# Tuning an antibody Fv against an N-acyltransferase domain

The starting design is an antibody Fv that sits across a loop-rich face of its target, a UDP-3-O-[3-hydroxymyristoyl] glucosamine N-acyltransferase non-repeat region domain-containing protein from a Chitinophagaceae bacterium. All structures, and all verdicts on whether a mutation helps binding, come from computation rather than measurement.

Target: MKFDKPVPLTEIAALINAELIGNTTAMATGLNEIHKVEHGDLVFVDHPKYYDTCIRSAASFIIINKQTDFPEEKALLITPDPFEAYQTLVRHFRPFMPSMKMISETSSAGEGMPRANE

Starting design: VH: QVQLKESGPGLVAPSQSLSITCTVSGFSLTSYNVNWIRQPPGKGLEWLGMIYRSGDTDYNSALKSRLSITKDNSKSQVFLKMNSLQTDDTARYYCARELGEDGDGGISSYWGQGTLVTVSA VL: DIQMTQTTSSLSASLGDRVTISCRASHDVRFYLNWYQQKPDGTLKLLIYYSEVLDSGVPSRFSGSGSGTDYSLTISNLEQEDVATYFCQQTVGDTDTFGGGTKLEIK

Co-folded model of the target and the binder:
Amino acid sequence: MKFDKPVPLTEIAALINAELIGNTTAMATGLNEIHKVEHGDLVFVDHPKYYDTCIRSAASFIIINKQTDFPEEKALLITPDPFEAYQTLVRHFRPFMPSMKMISETSSAGEGMPRANE
Amino acid sequence: QVQLKESGPGLVAPSQSLSITCTVSGFSLTSYNVNWIRQPPGKGLEWLGMIYRSGDTDYNSALKSRLSITKDNSKSQVFLKMNSLQTDDTARYYCARELGEDGDGGISSYWGQGTLVTVSA
Amino acid sequence: DIQMTQTTSSLSASLGDRVTISCRASHDVRFYLNWYQQKPDGTLKLLIYYSEVLDSGVPSRFSGSGSGTDYSLTISNLEQEDVATYFCQQTVGDTDTFGGGTKLEIK
């Protein structure tokens, strides 16, 4: 998912109530799953076995449940539940999509719009 | 060329301990995690645990009290020890390297051929 | 622990067919879902990781899809070398678990 415009990490950290460390003045351009991330993206991780994978990925910013070592050009957003935080951001940054999927179609696979990517 | 080879005792009596050595080549144990998986004859796969490049370990929760995974980075060897063997521990035991450097959470890309361990009186 | 279910234990198909092997998780595995091939000689190979990413050297006739608790492996244009048992694996939890396997045969 790509943001309409770059979003300050301080705004993102406030939205998910996360502690922000590292490159705190940076701007995020989107968020994605680990196998789709690009430079400027947020990624989330909540299990230590994937920490190194996510931190060494193309993602610039990592929503994570524990402080760990990371490259100084990146940032961590530390929160107890990275998956819930990621979902909160997805819901917050898609309000311009017609909400027809959100209103009626969560139980059906009416698949003109890819609801799984939101 | 990445290779892993398991070497074990073949036959073990019940209540004894199992020791298996995984000898690796073509990569460094300081860069990659290694997983242990077993397969009872005619049955599916069971993840036993893993050792991280750091030396930290994770274990299958059902087997954790009986398992120990260690390694010697300089000898390119990973060791599996399992205590209190029973006949249902009869299986082919595999070691496998994870897909990428610095960990991929149990994604096993290179597998050894496995070693059969039979637990019988 | 997360239980992985492959309800089809054995599948028979013809050369050139498209086959789909299903895998269901007891909990959301959030794309941490891998597929392995075990040849009749016991040789194991990673096919797909992160639900949909082909491992290096895997033919493009293999594909993975799914989300949440429901995942599938599709083999298009079935070839004789595809005779194998296929296992899904989740790696989201503390204990990794495999499905029971689906044995694919050519009729």

Numbering is sequential along each chain, and binder residues are labelled VH or VL. CDR-L3 hydrogen-bonds to target H47, K49 and Y50, and VL D96 forms a salt bridge with K49. VL Y32 rests on target Y50, and VH Y52 on K49. Elsewhere, VL R30 pairs with target D46, while CDR-L1 and CDR-L2 cover target E33 to K36. On a target helix, VH R53 pairs with D52 and VH D102 with R56.

Each mutant is built on the best design so far, the current lead, and compared with it.

## CDR-L3 and the heavy-chain loops

VL T91S makes predicted binding stronger. Threonine makes backbone hydrogen bonds to target K49 and Y50, plus a side-chain bond to Y50. Serine keeps these and adds one to K49, perhaps because it fits more easily without the methyl group. VH D104 also gains a hydrogen bond to target T53, while VH D102 stops packing on target D52. This mutant becomes the current lead.

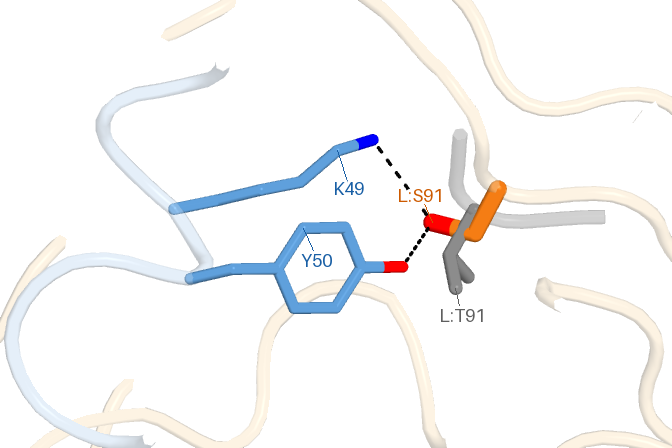
VL T91S beside target K49 and Y50, with the old side chain gray, the new one orange and the target's residues blue. In every panel, a dashed line is a polar contact in that particular model; only those that persist from model to model count as bonds in the text.

With VH R53Q/D102S and VL S91Y, predicted binding is much weaker. No reliable pose emerges, so only the old contacts offer clues. The VH mutations remove the charges that pair with target D52 and R56, and tyrosine may be too bulky for VL position 91. Any of these could be responsible.

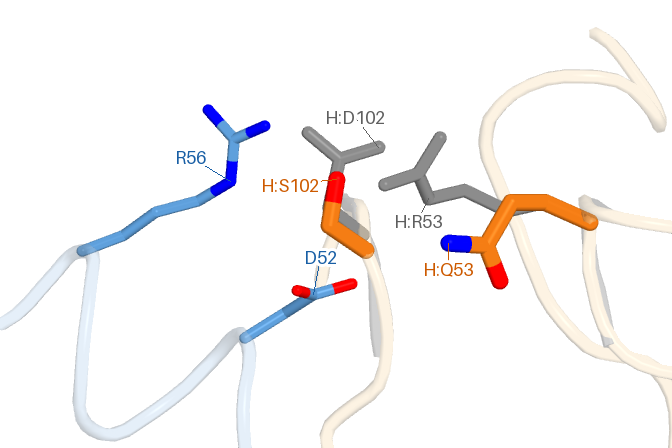
VH R53Q/D102S overlaid on the lead's pose, near target D52 and R56.

VH Y52W/D102Y also weakens predicted binding sharply. Tryptophan packs on target K49 as tyrosine does. VH Y102 still lies against target R56, but a hydrogen bond replaces the salt bridge, and VH G105 loses a backbone hydrogen bond to K49. Enlarging both side chains may disturb CDR-H3 in this setting. The lead stays.

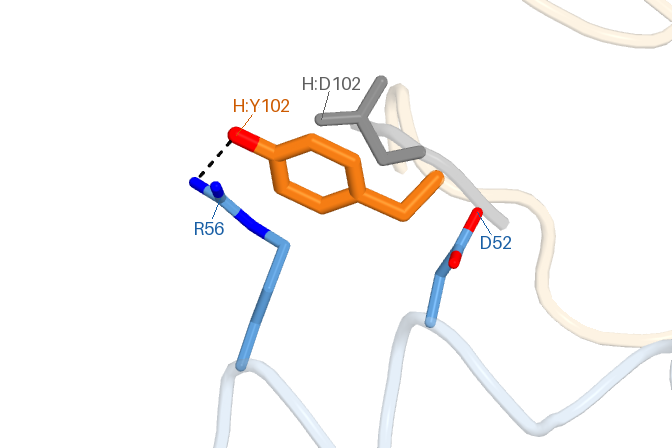
VH D102Y with target D52 and R56.

VL V92G leaves predicted binding essentially unchanged. Valine and glycine both only graze target H47, K49 and Y50, so the side chain appears to contribute little. The mutation is not kept.

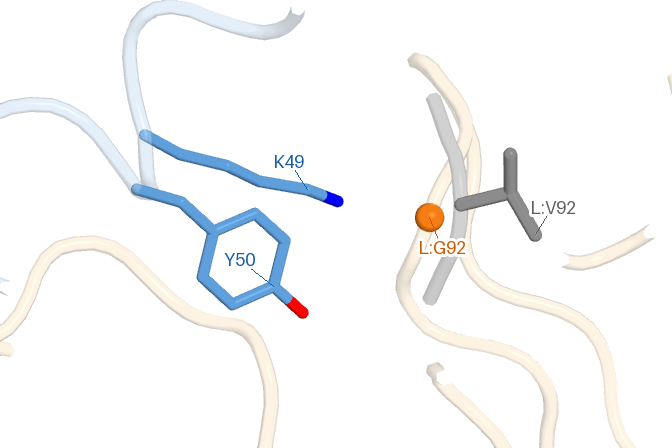
VL V92G near target K49 and Y50.

## CDR-L1 and the loops around target K49

Predicted binding falls steeply for VH R53Y with VL D28S/F31H, and the complex cannot be modelled with confidence. In the lead, VH R53 pairs with target D52, VL F31 packs on target E33, and VL D28 skims target F83. Losing the salt bridge or making the ring more polar could each matter. Both mutants lacking VH R53 fare badly, though neither isolates it.

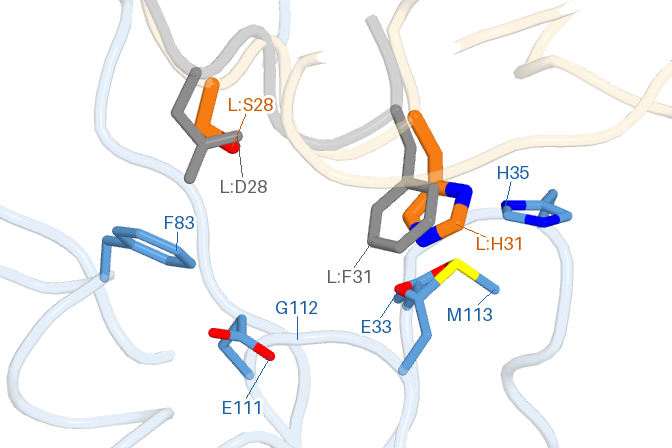
VL D28S/F31H overlaid on the lead's pose, with target residues including E33, H35 and F83.

VL D28E/S91T gives weaker predicted binding. The longer glutamate reaches target F83 and packs on it, but threonine gives up the side-chain hydrogen bond to target K49. VH D104 and G105 lose their bonds to target T53 and K49 respectively, although the VH D102 backbone gains one to T53. Threonine is the likelier cause, since it undoes the earlier gain. Neither mutation is kept.

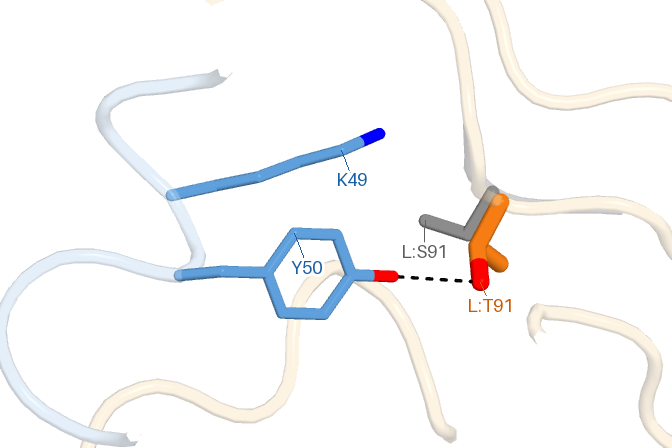
VL S91T beside target K49 and Y50.

Combining VH D102Y with VL V92G/G93N strengthens predicted binding. VH Y102 packs on target R56 without a salt bridge, a pairing that suits an aromatic ring and arginine's flat charged group. VL G92 remains marginal, VL N93 keeps the backbone hydrogen bond to target K49, and VL R30 gains packing on target D46.

VH D102Y also appears in a much weaker mutant, and VL V92G alone is neutral, so the gain can only be assigned to the combination. All three mutations enter the current lead.

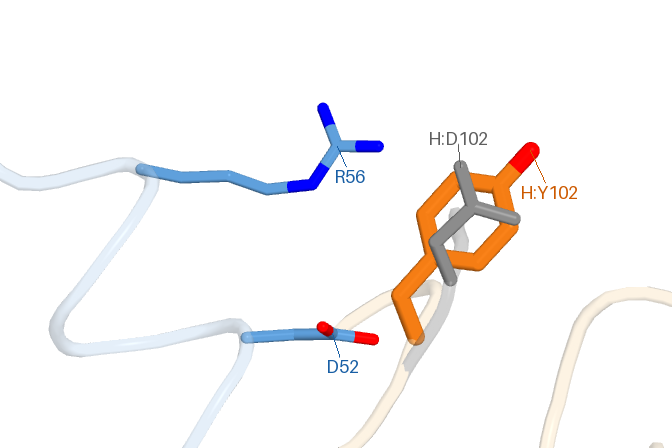
VH D102Y shown with target D52 and R56.

## CDR-H2 beside target K49

For VH Y52W with VL D28E, predicted binding is stronger. The contacts keep the same partners, with VH W52 on target K49 and VL E28 on target F83. Larger side chains might cover them better, but the contacts do not settle it. Both mutations are carried forward. VH W52 and Y102, unfavorable together earlier, now coexist alongside altered light-chain loops, which suggests that their effect depends on context.

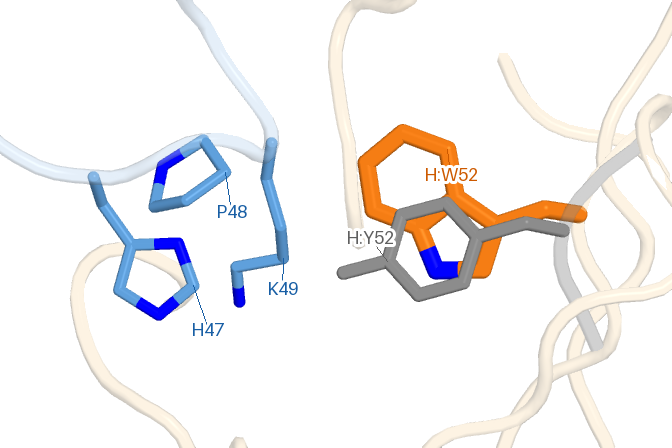
VH Y52W near target H47, P48 and K49.

VH W52Q yields about the same predicted binding. Glutamine makes no persistent contact with the target, so tryptophan's packing on K49 seems dispensable. This hints that VL D28E matters in the preceding gain, without proving it. The lead retains tryptophan.

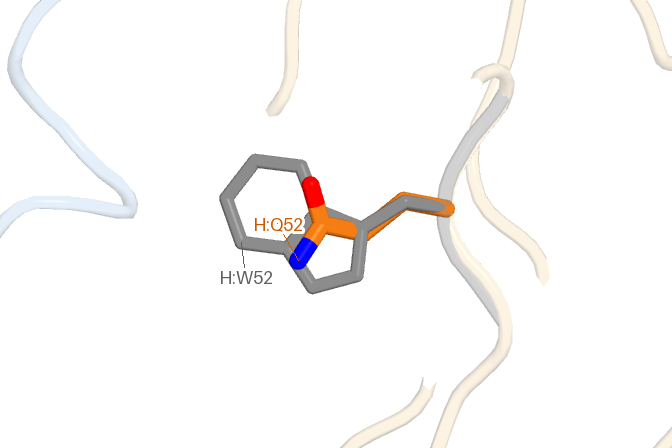
VH W52Q, with the old binder overlaid on the new pose and no target residue close enough to draw.

## Around target Y50 and the adjoining helix

Pairing VH G106S with VL S91T makes predicted binding weaker. Neither glycine nor serine at VH 106 steadily touches the target. In this lead, VL S91 already lacks its side-chain bond to target K49, and threonine makes the same bonds as serine. However, the pose shifts and VL Y50 loses its packing on target Y50. Serine's advantage may therefore lie more in fit than in an extra hydrogen bond. The mutant is dropped.

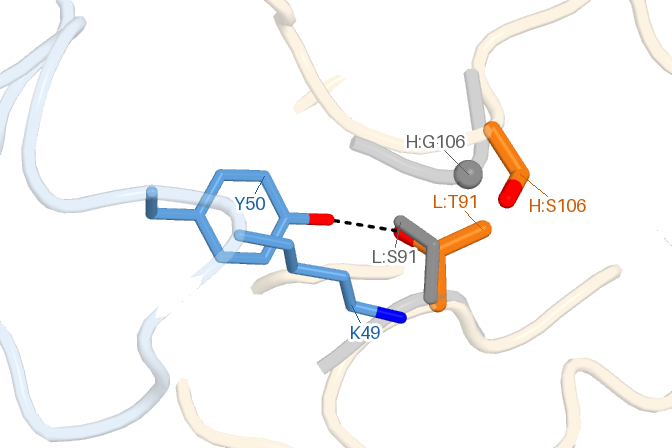
VL S91T and VH G106S near target K49 and Y50.

Predicted binding is also weaker with VL Y32M. Methionine still packs on target Y50, but a flexible chain probably matches that ring less well than another ring does. Next door, VL F31 loses contact with target F44. Tyrosine stays.

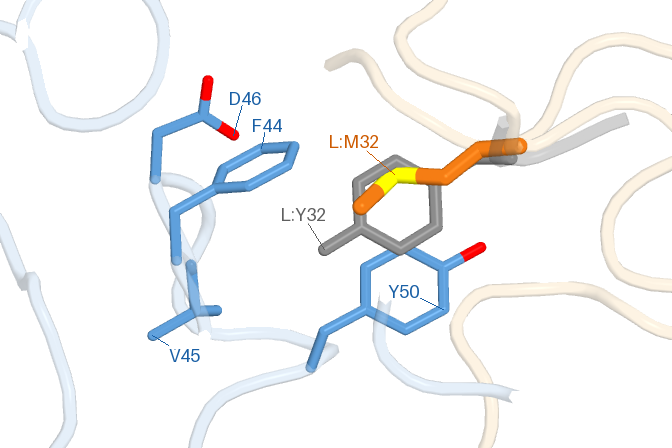
VL Y32M among target F44, V45, D46 and Y50.

VH G106S/S109A has no appreciable effect on predicted binding. VH S106 now hydrogen-bonds to target K49, while position 109 has no lasting target contact before or after. The pose moves and VL F31 leaves target F44, possibly offsetting the new bond. The lead is unchanged. That VH G106S is tolerated here points toward VL S91T as the liability in their earlier pairing.

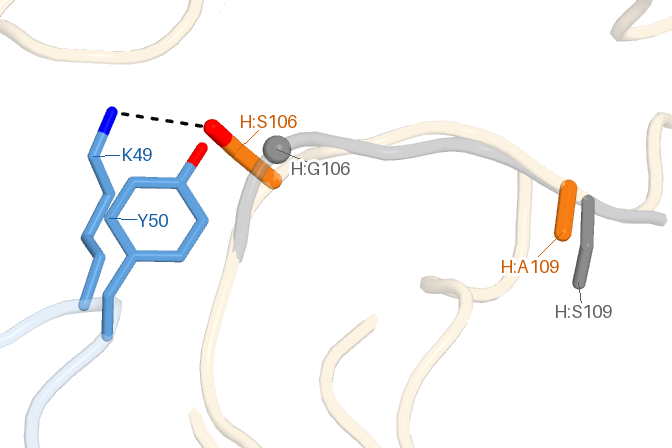
VH G106S/S109A with target K49 and Y50.

VH Y102D with VL Y32F/G92L produces much weaker predicted binding. Aspartate restores the salt bridge to target R56 and packs on target D52, which brings like charges together. VL F32 still packs on target Y50 without the hydroxyl, and VL L92 only brushes the target. VL F31 gains packing on target H35, while VL R30 loses it on D46. No single cause stands out, but regaining a salt bridge does not rescue the mutant, and it is discarded.

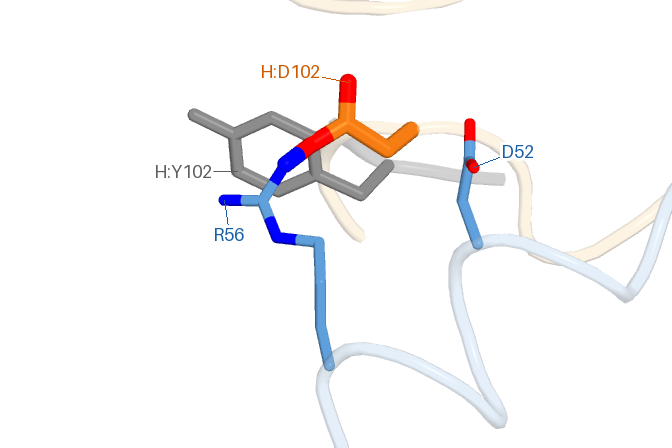
VH Y102D next to target D52 and R56.

## CDR-L2 and the edges of the site

With VH W52Y and VL E28D/E52D, predicted binding is weaker. The first two mutations reverse an earlier gain while keeping their contacts with target K49 and F83. VL D52 preserves the hydrogen bond to target H35 and the salt bridge to K36, but the shorter side chain no longer packs on H35. The reversions, the lost packing or both could explain the decline, and the lead stands.

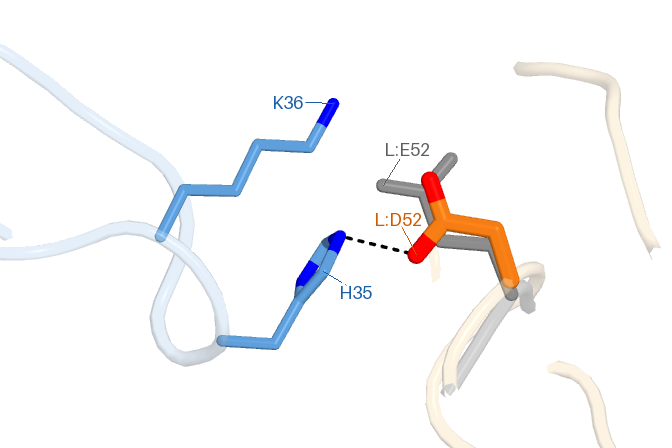
VL E52D beside target H35 and K36.

## The assembled interface

The best design overall carries VH Y52W/D102Y and VL D28E/T91S/V92G/G93N. Its predicted binding is much stronger than the starting design's, and its interface is modelled with confidence.

Final design: VH: QVQLKESGPGLVAPSQSLSITCTVSGFSLTSYNVNWIRQPPGKGLEWLGMIWRSGDTDYNSALKSRLSITKDNSKSQVFLKMNSLQTDDTARYYCARELGEYGDGGISSYWGQGTLVTVSA VL: DIQMTQTTSSLSASLGDRVTISCRASHEVRFYLNWYQQKPDGTLKLLIYYSEVLDSGVPSRFSGSGSGTDYSLTISNLEQEDVATYFCQQSGNDTDTFGGGTKLEIK

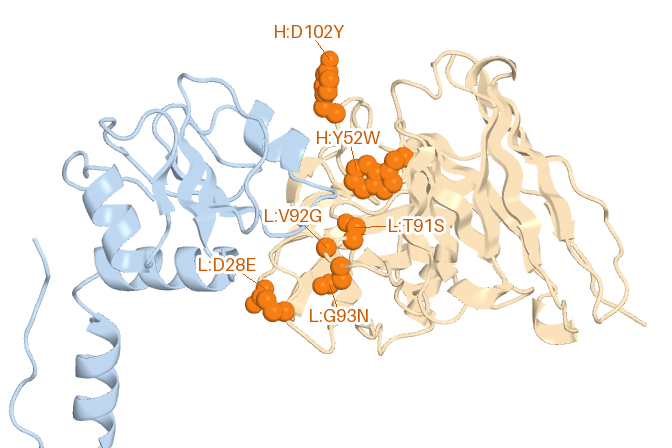
The whole final complex, with the target pale blue, the binder pale orange and the side chains that differ from the start as orange spheres.

## What this target wants

The predictions favor a close fit to the target's H47 to Y50 loop. That means a small hydroxyl side chain at VL 91, preferably serine, and an aromatic ring at VL 32, where tyrosine outperforms methionine. The best design also holds this loop through the VL 93 backbone and the aspartates at VL 94 and 96.

Around that center, the models retain complementary charges: VH R53 for target D52, VL R30 for D46 and VL E52 for K36, though none is tested alone. VL F31 covers target E33 and F44. The favored combinations put glutamate at VL 28 against target F83, and tyrosine at VH 102 against target R56, the latter together with VL G92 and N93. VH 52 accepts either tryptophan or glutamine, and VL 92 either valine or glycine.

The predictions argue against threonine at VL 91, methionine at VL 32 and, more tentatively, replacing VH R53 or shortening the VL glutamates at 28 and 52. They also favor judging each mutation in its sequence context, since an added hydrogen bond or salt bridge does not guarantee stronger predicted binding.